The target was a DUF3718 domain-containing protein from Colwelliaceae.

Target sequence: MNNSKLTLTTGALVIASSLFLSSSIQAAGMSSYMENALIDVCKAAKSNNTIRFSYTVKSYRLKTQTVALKVVCNGENISEFAANHGANKTADRLNEALGDVSIEDVALNDSEKLYVNF

Starting nanobody and first reference, numbered sequentially along the chain: EVQLVESGGGLVQPGRSLTLSCAASGFILKYFSMGWYRQAPGKQRELVAAIYVRSTYYADSVKGRFTISRDNAKNSIYLQMNSLRPEDTALYYCARLRWGRRANSPNVWGQGTQVTVSS

Backbone model:
Amino acid sequence: MNNSKLTLTTGALVIASSLFLSSSIQAAGMSSYMENALIDVCKAAKSNNTIRFSYTVKSYRLKTQTVALKVVCNGENISEFAANHGANKTADRLNEALGDVSIEDVALNDSEKLYVNF
Amino acid sequence: EVQLVESGGGLVQPGRSLTLSCAASGFILKYFSMGWYRQAPGKQRELVAAIYVRSTYYADSVKGRFTISRDNAKNSIYLQMNSLRPEDTALYYCARLRWGRRANSPNVWGQGTQVTVSS
């Protein structure tokens, strides 16, 4: 028996298709599962191994475009994080995923970003 | 070691054109959001244009007259300024932006290049 029921009242109305939406919830309540998944994704991006990166993203059922738009690794956007670690192949993969989005989509407000630190 | 160096400013008559250049060193420009800002005397610095991956942004005051572009081989961005007006007079800065709407939080600035539009 766990505590998951306590705040579900609000989230349940949202169609439940987006487990980690809502800016406030991001700051206060990202699950351990999702946090670990995003840390793994950040580490894979840093590895400059595009096969490992793609597999990691897929294994957590994430979309590369969502990762590229929303994930912040140790205070840096994941593409910037990869580039700053010399991981140019994964940085290129992330930029390719963003090729169809507008600056408005890239400039999503901070409430939609997914922050992890490790 | 990370640097941005602008050039191409000058004095021009209204209606004329200028091209500003910004050369980056110490990082690979194409992986970052880049922008041009300007600051007129007595005004706050404002974003004029930005480029990220394949997307561009322009302030309403310059749409249709200014074009931002990137040359990855030269690790540089440019601002083509056409149909210049006296109100475009400002110190123009190249900046590397933090990714996201808080674009207002650039983390690298150039020294600026002056553009003066006057009869």

All structures were predicted, and every binding outcome was computed from them rather than measured.

## Mutant 1

The swap was I to Y at position 51 in CDR2, where isoleucine grazed target I103. The prediction flagged an affinity loss, and the reference stayed. No reliable pose emerged, and the faint original contact did not explain why.

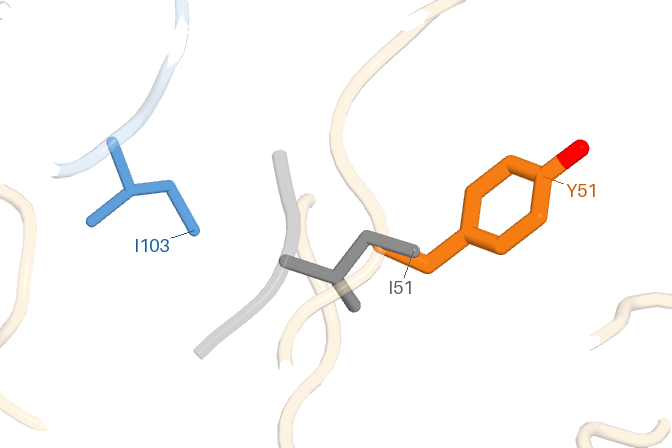
I to Y at position 51 beside target I103, with the old side chain gray, the new one orange and target residues blue. Throughout, dashed lines are the polar contacts of just the one model drawn; the description keeps to bonds found in a majority of the models.

## Mutant 2

CDR1 took two swaps, I to P at position 28 and Y to N at position 31. I28 had brushed target N88, while Y31 lay against target A83, N88, A91 and D92, hydrogen-bonding to D92. With both installed, the binder was predicted to be far inferior and was dropped. It could not be placed confidently. Lost packing or a proline-constrained loop could have been responsible.

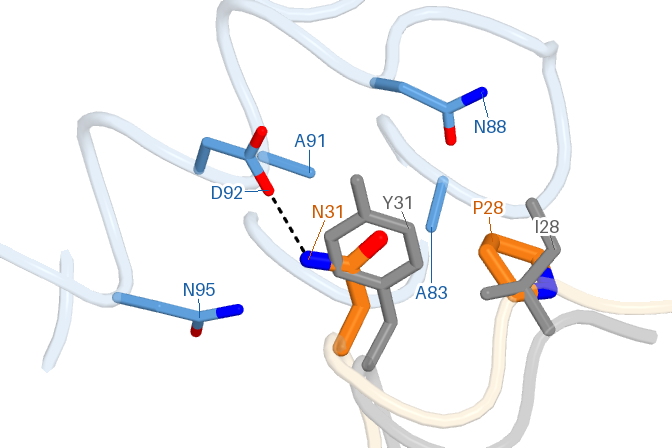
I to P at position 28 and Y to N at position 31, with target A83, N88, A91 and D92.

## Mutant 3

S to I at position 33 (CDR1) accompanied R to F at position 101 (CDR3). S33 had no consistent contact, and R101 skimmed target E104, A107 and L108. The modelled grip was tighter, and this mutant became the reference. I33 lightly touched target E80 and V106, and F101 formed a backbone-to-backbone hydrogen bond with target A107. Binder Y31 gained a bond to the backbone of target N88, and binder W99 reached target L98. Neither swap could be credited alone.

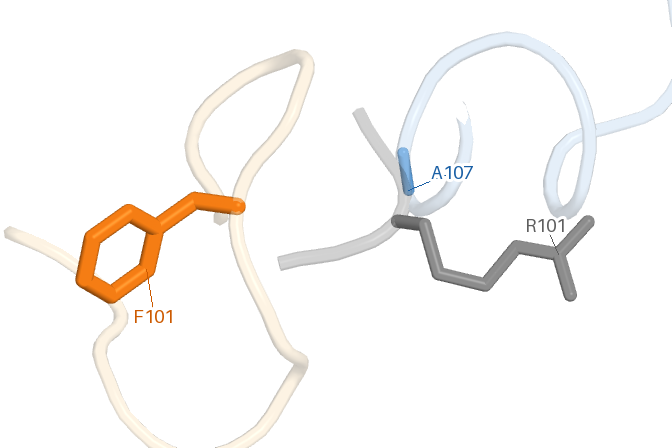
R to F at position 101 beside target A107, with the old binder laid onto the new pose.

## Mutant 4

The swap was V to L at position 53 in CDR2, where valine just reached target G99. Provided leucine was present, the hold was predicted to tighten, making this the new reference. L53 rested against target N95 and L98, and binder Y52 gained packing with target V106. The extra carbon probably extended a nonpolar surface to the target helix.

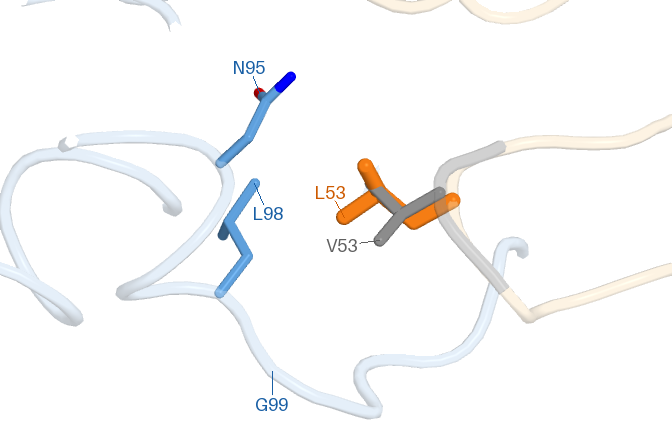
V to L at position 53, with target N95, L98 and G99.

## Mutant 5

F to T at position 32 replaced a CDR1 ring lying against target E80, A83 and N84. The computed effect was much weaker binding, so the reference stood. T32 kept only E80, which binder W99 no longer packed against. Small, polar threonine apparently could not cover this helical face.

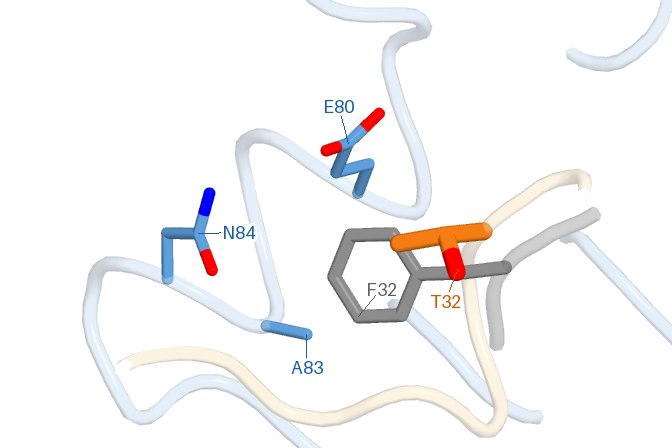
F to T at position 32, with target E80, A83 and N84.

## Mutant 6

F to V at position 32 came with N to R at position 104 in CDR3. F32 had covered target E80, A83 and N84, while N104 had no lasting contact. The pair was flagged for a predicted affinity loss and discarded. V32 retained only E80, R104 found no steady partner, and binder W99 traded target E80 for K113. The missing ring was the likelier cause, though this mutant did not isolate it.

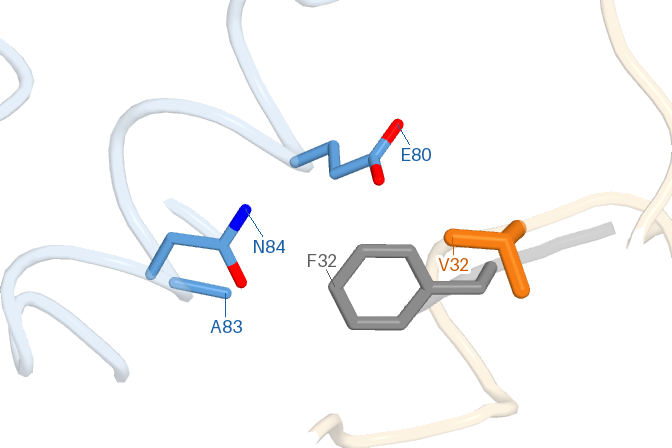
F to V at position 32, with target E80, A83 and N84.

## Mutant 7

The swap was F to W at position 101, which in this reference only grazed target D110. With tryptophan installed, the modelled binder was equivalent, and F101 stayed. W101 leaned on target K113 and Y115, but these added contacts brought no evident benefit.

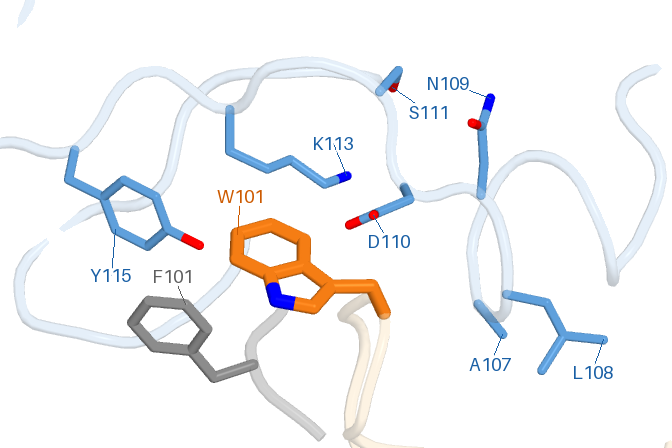
F to W at position 101 near target D110, K113 and Y115, with the old binder laid onto the new pose.

## Mutant 8

Y to F at position 52 (CDR2) was paired with W to F at position 99 (CDR3). Y52 had contacted target L98, I103 and V106, and W99 target L69, N77, E80, L98 and V106. The predicted grip was about as tight as before, leaving the reference unchanged. F52 kept the same partners. F99 lost L69 and L98 but hydrogen-bonded to E80 through its backbone. Retaining aromatic rings probably preserved enough packing.

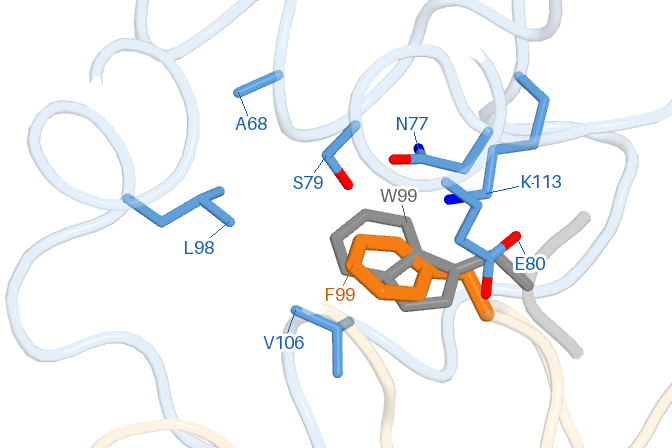
W to F at position 99, with target N77, E80, L98 and V106.

## Mutant 9

The swaps were Y to W at position 31 and Y to D at position 52. Y31 had packed against target A83, A91 and D92, hydrogen-bonding to D92 and the N88 backbone. Y52 had covered target L98, I103 and V106. With both present, the hold was expected to loosen greatly, and neither was kept. No dependable pose resulted. A charge in a hydrophobic patch was a plausible cause, though tryptophan's bulk could have contributed.

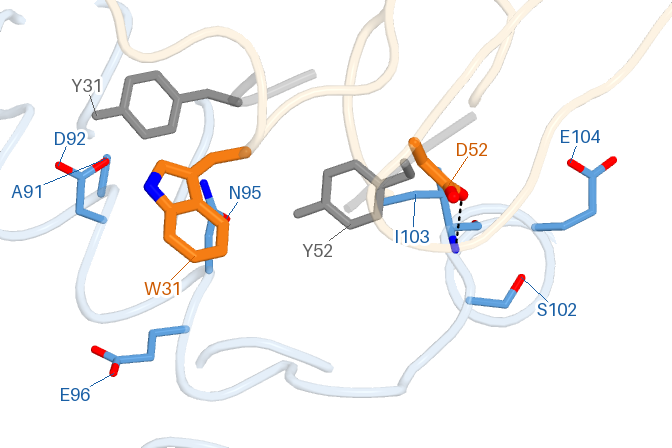
Y to W at position 31 and Y to D at position 52, with target A91, D92, N95 and I103.

## Mutant 10

F to R at position 32 replaced the ring over target E80, A83 and N84. The predicted effect was far weaker binding, and F32 stayed. R32 formed salt bridges with target E76 and E80 but packed only against E80. Charge pairing apparently could not replace coverage of A83 and N84.

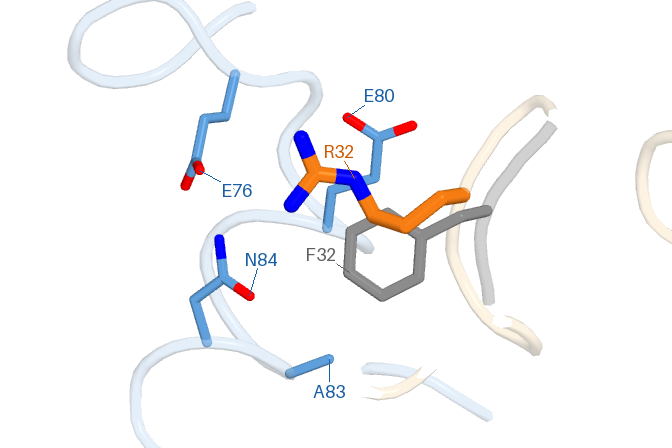
F to R at position 32, with target E76, E80, A83 and N84.

## Mutant 11

The swap was R to T at position 96 in CDR3, where arginine brushed target N84. The prediction flagged essentially no affinity change, and the reference stood. T96 made no stable contact, and binder W99 lost its packing with target E80. Arginine seemed to contribute little here.

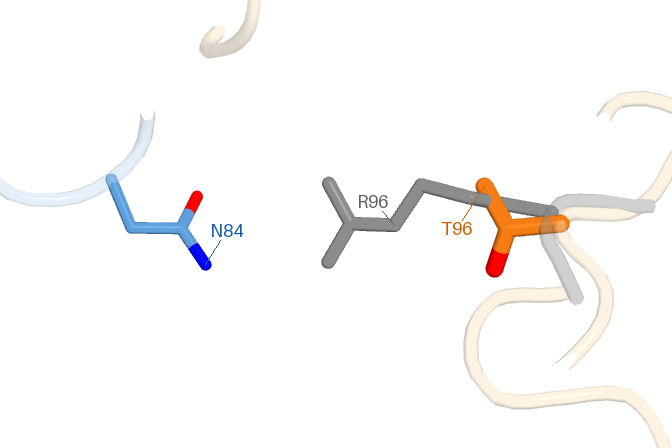
R to T at position 96 beside target N84.

## Mutant 12

I to H at position 28 changed a residue that skimmed target N88. With histidine installed, the binder was predicted to be comparable, and I28 was retained. H28 touched N88 just as lightly, suggesting a peripheral position.

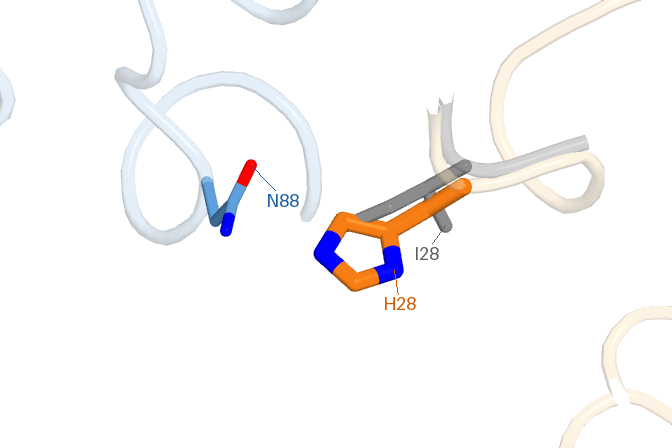
I to H at position 28 beside target N88.

## Mutant 13

F to N at position 101 replaced the ring grazing target D110. The computed grip was neither tighter nor looser, so the reference remained. N101 brushed target A107 and D110. With tryptophan also tolerated, side-chain size seemed unimportant here.

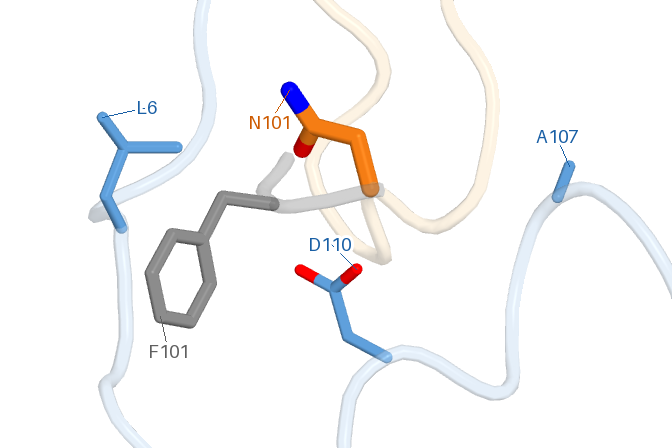
F to N at position 101 near target A107 and D110, with the old binder laid onto the new pose.

## Mutant 14

The swap was S to L at position 55 in CDR2. Serine had sat against target S102 and hydrogen-bonded to the backbone of target I103. Given leucine there, the hold was predicted to loosen sharply, and S55 stayed. The pose became uncertain. Leucine has no hydroxyl for hydrogen bonding and probably crowded the target backbone.

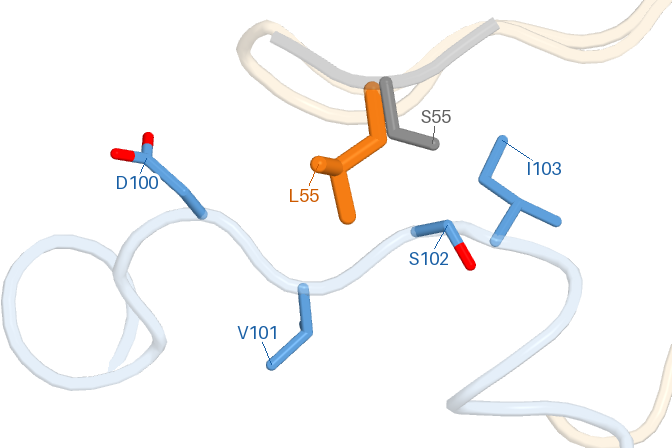
S to L at position 55, with target D100, V101, S102 and I103.

## Mutant 15

I to K at position 33 replaced a side chain that now rested on target A107. The modelled effect was much weaker binding, and the swap was dropped. K33 met target I103 instead, while binder Y52 and S55 lost packing with target V106 and S102, respectively. A long, charged chain probably suited this nonpolar patch poorly.

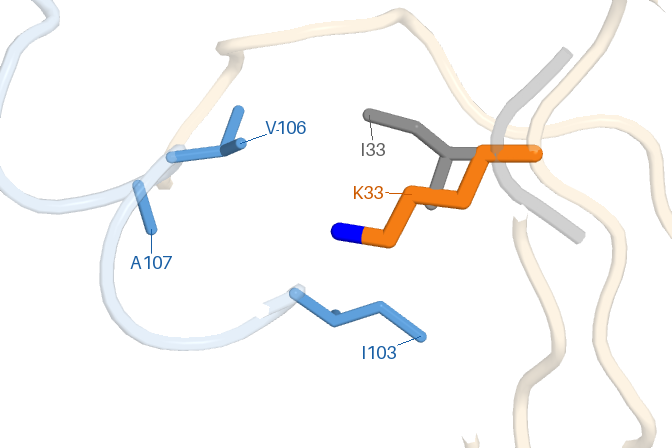
I to K at position 33, with target I103, V106 and A107.

## Mutant 16

The swap was L to Y at position 53, where leucine lay against target N95 and L98. It was flagged for a predicted affinity loss, so L53 stayed. Y53 only skimmed target N95, E96 and G99. Despite gains elsewhere, binder R54 lost its salt bridge to target D100, and binder Y52 and S55 lost some packing. The ring seemed too large to settle where leucine had.

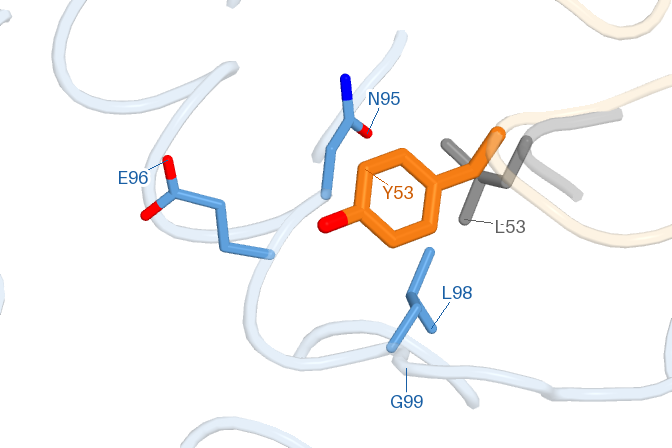
L to Y at position 53, with target N95, E96, L98 and G99.

## Mutant 17

I to W at position 33 changed the residue resting on target A107. With tryptophan installed, the binder was predicted to be far inferior, and the reference stood. The pose shifted, with W33 against target S102 and I103. Binder Y52 lost its packing with target I103 and V106, as did binder S55 with S102. The bulky ring probably displaced CDR2.

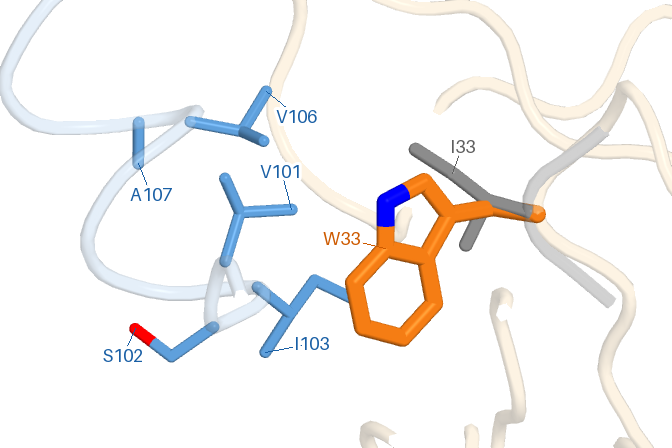
I to W at position 33, with target S102, I103, V106 and A107.

## Mutant 18

The swap was Y to L at position 31. Tyrosine had contacted target A83, A91 and D92, with hydrogen bonds to D92 and the N88 backbone. Provided leucine was present, the hold was predicted to tighten, and this became the reference. L31 packed against A83, N88, A91 and D92 without those bonds. Binder I28 settled against N88, while binder R96 and the W99 backbone hydrogen-bonded to target N84 and E80, respectively. Binder F32 lost its E80 packing. A compact nonpolar fit seemed to matter more than tyrosine's hydrogen bonds.

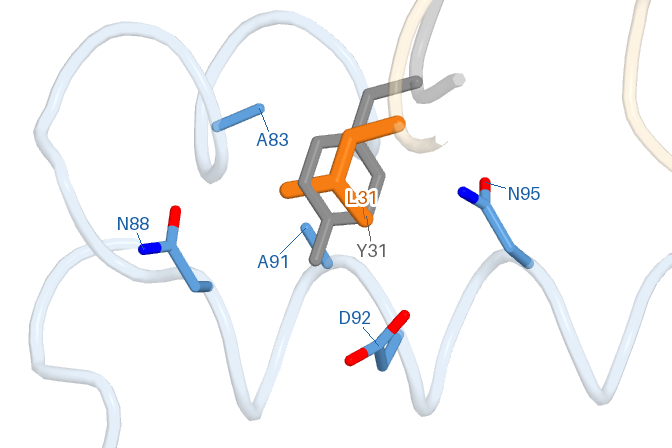
Y to L at position 31, with target A83, N88, A91 and D92.

## What the predictions favored

The best design overall: EVQLVESGGGLVQPGRSLTLSCAASGFILKLFIMGWYRQAPGKQRELVAAIYLRSTYYADSVKGRFTISRDNAKNSIYLQMNSLRPEDTALYYCARLRWGFRANSPNVWGQGTQVTVSS

It carried L31, I33, L53 and F101, had a confidently modelled interface, and was predicted to bind far better than the start.

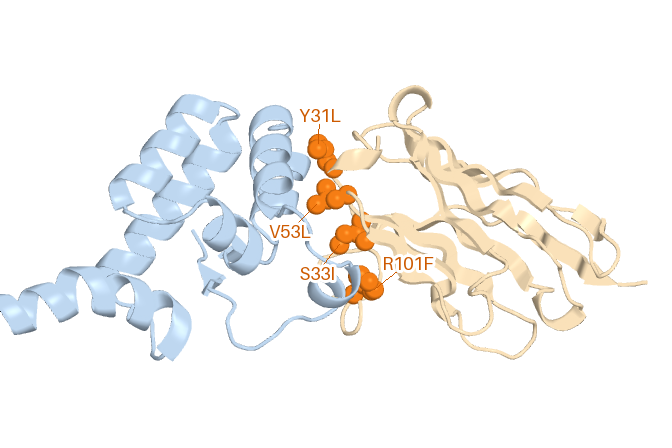
The whole final complex, target pale blue and binder pale orange, with side chains that differ from the start as orange spheres.

The predictions favored nonpolar side chains sized to their sites. In CDR1, that meant leucine at 31 against target A83, N88, A91 and D92, phenylalanine at 32 over target A83 and N84, and isoleucine at 33 beside target V106. In CDR2, it meant an aromatic ring at 52 on target L98, I103 and V106, and leucine at 53 against target N95 and L98. A small serine at 55 added a hydrogen bond to the backbone of target I103.

CDR3 contributed an aromatic ring at 99 against target N77, E80 and V106, while binder residues 100 to 102 paired backbone to backbone with target V106 and A107. Binder positions 28, 96 and 101 tolerated the single swaps tried.

The predictions argued against small or charged replacements at 32, even with new salt bridges, and against lysine or tryptophan at 33, tyrosine at 51 or 53, and leucine at 55. Binder P28 with N31, and W31 with D52, were disfavored as pairs.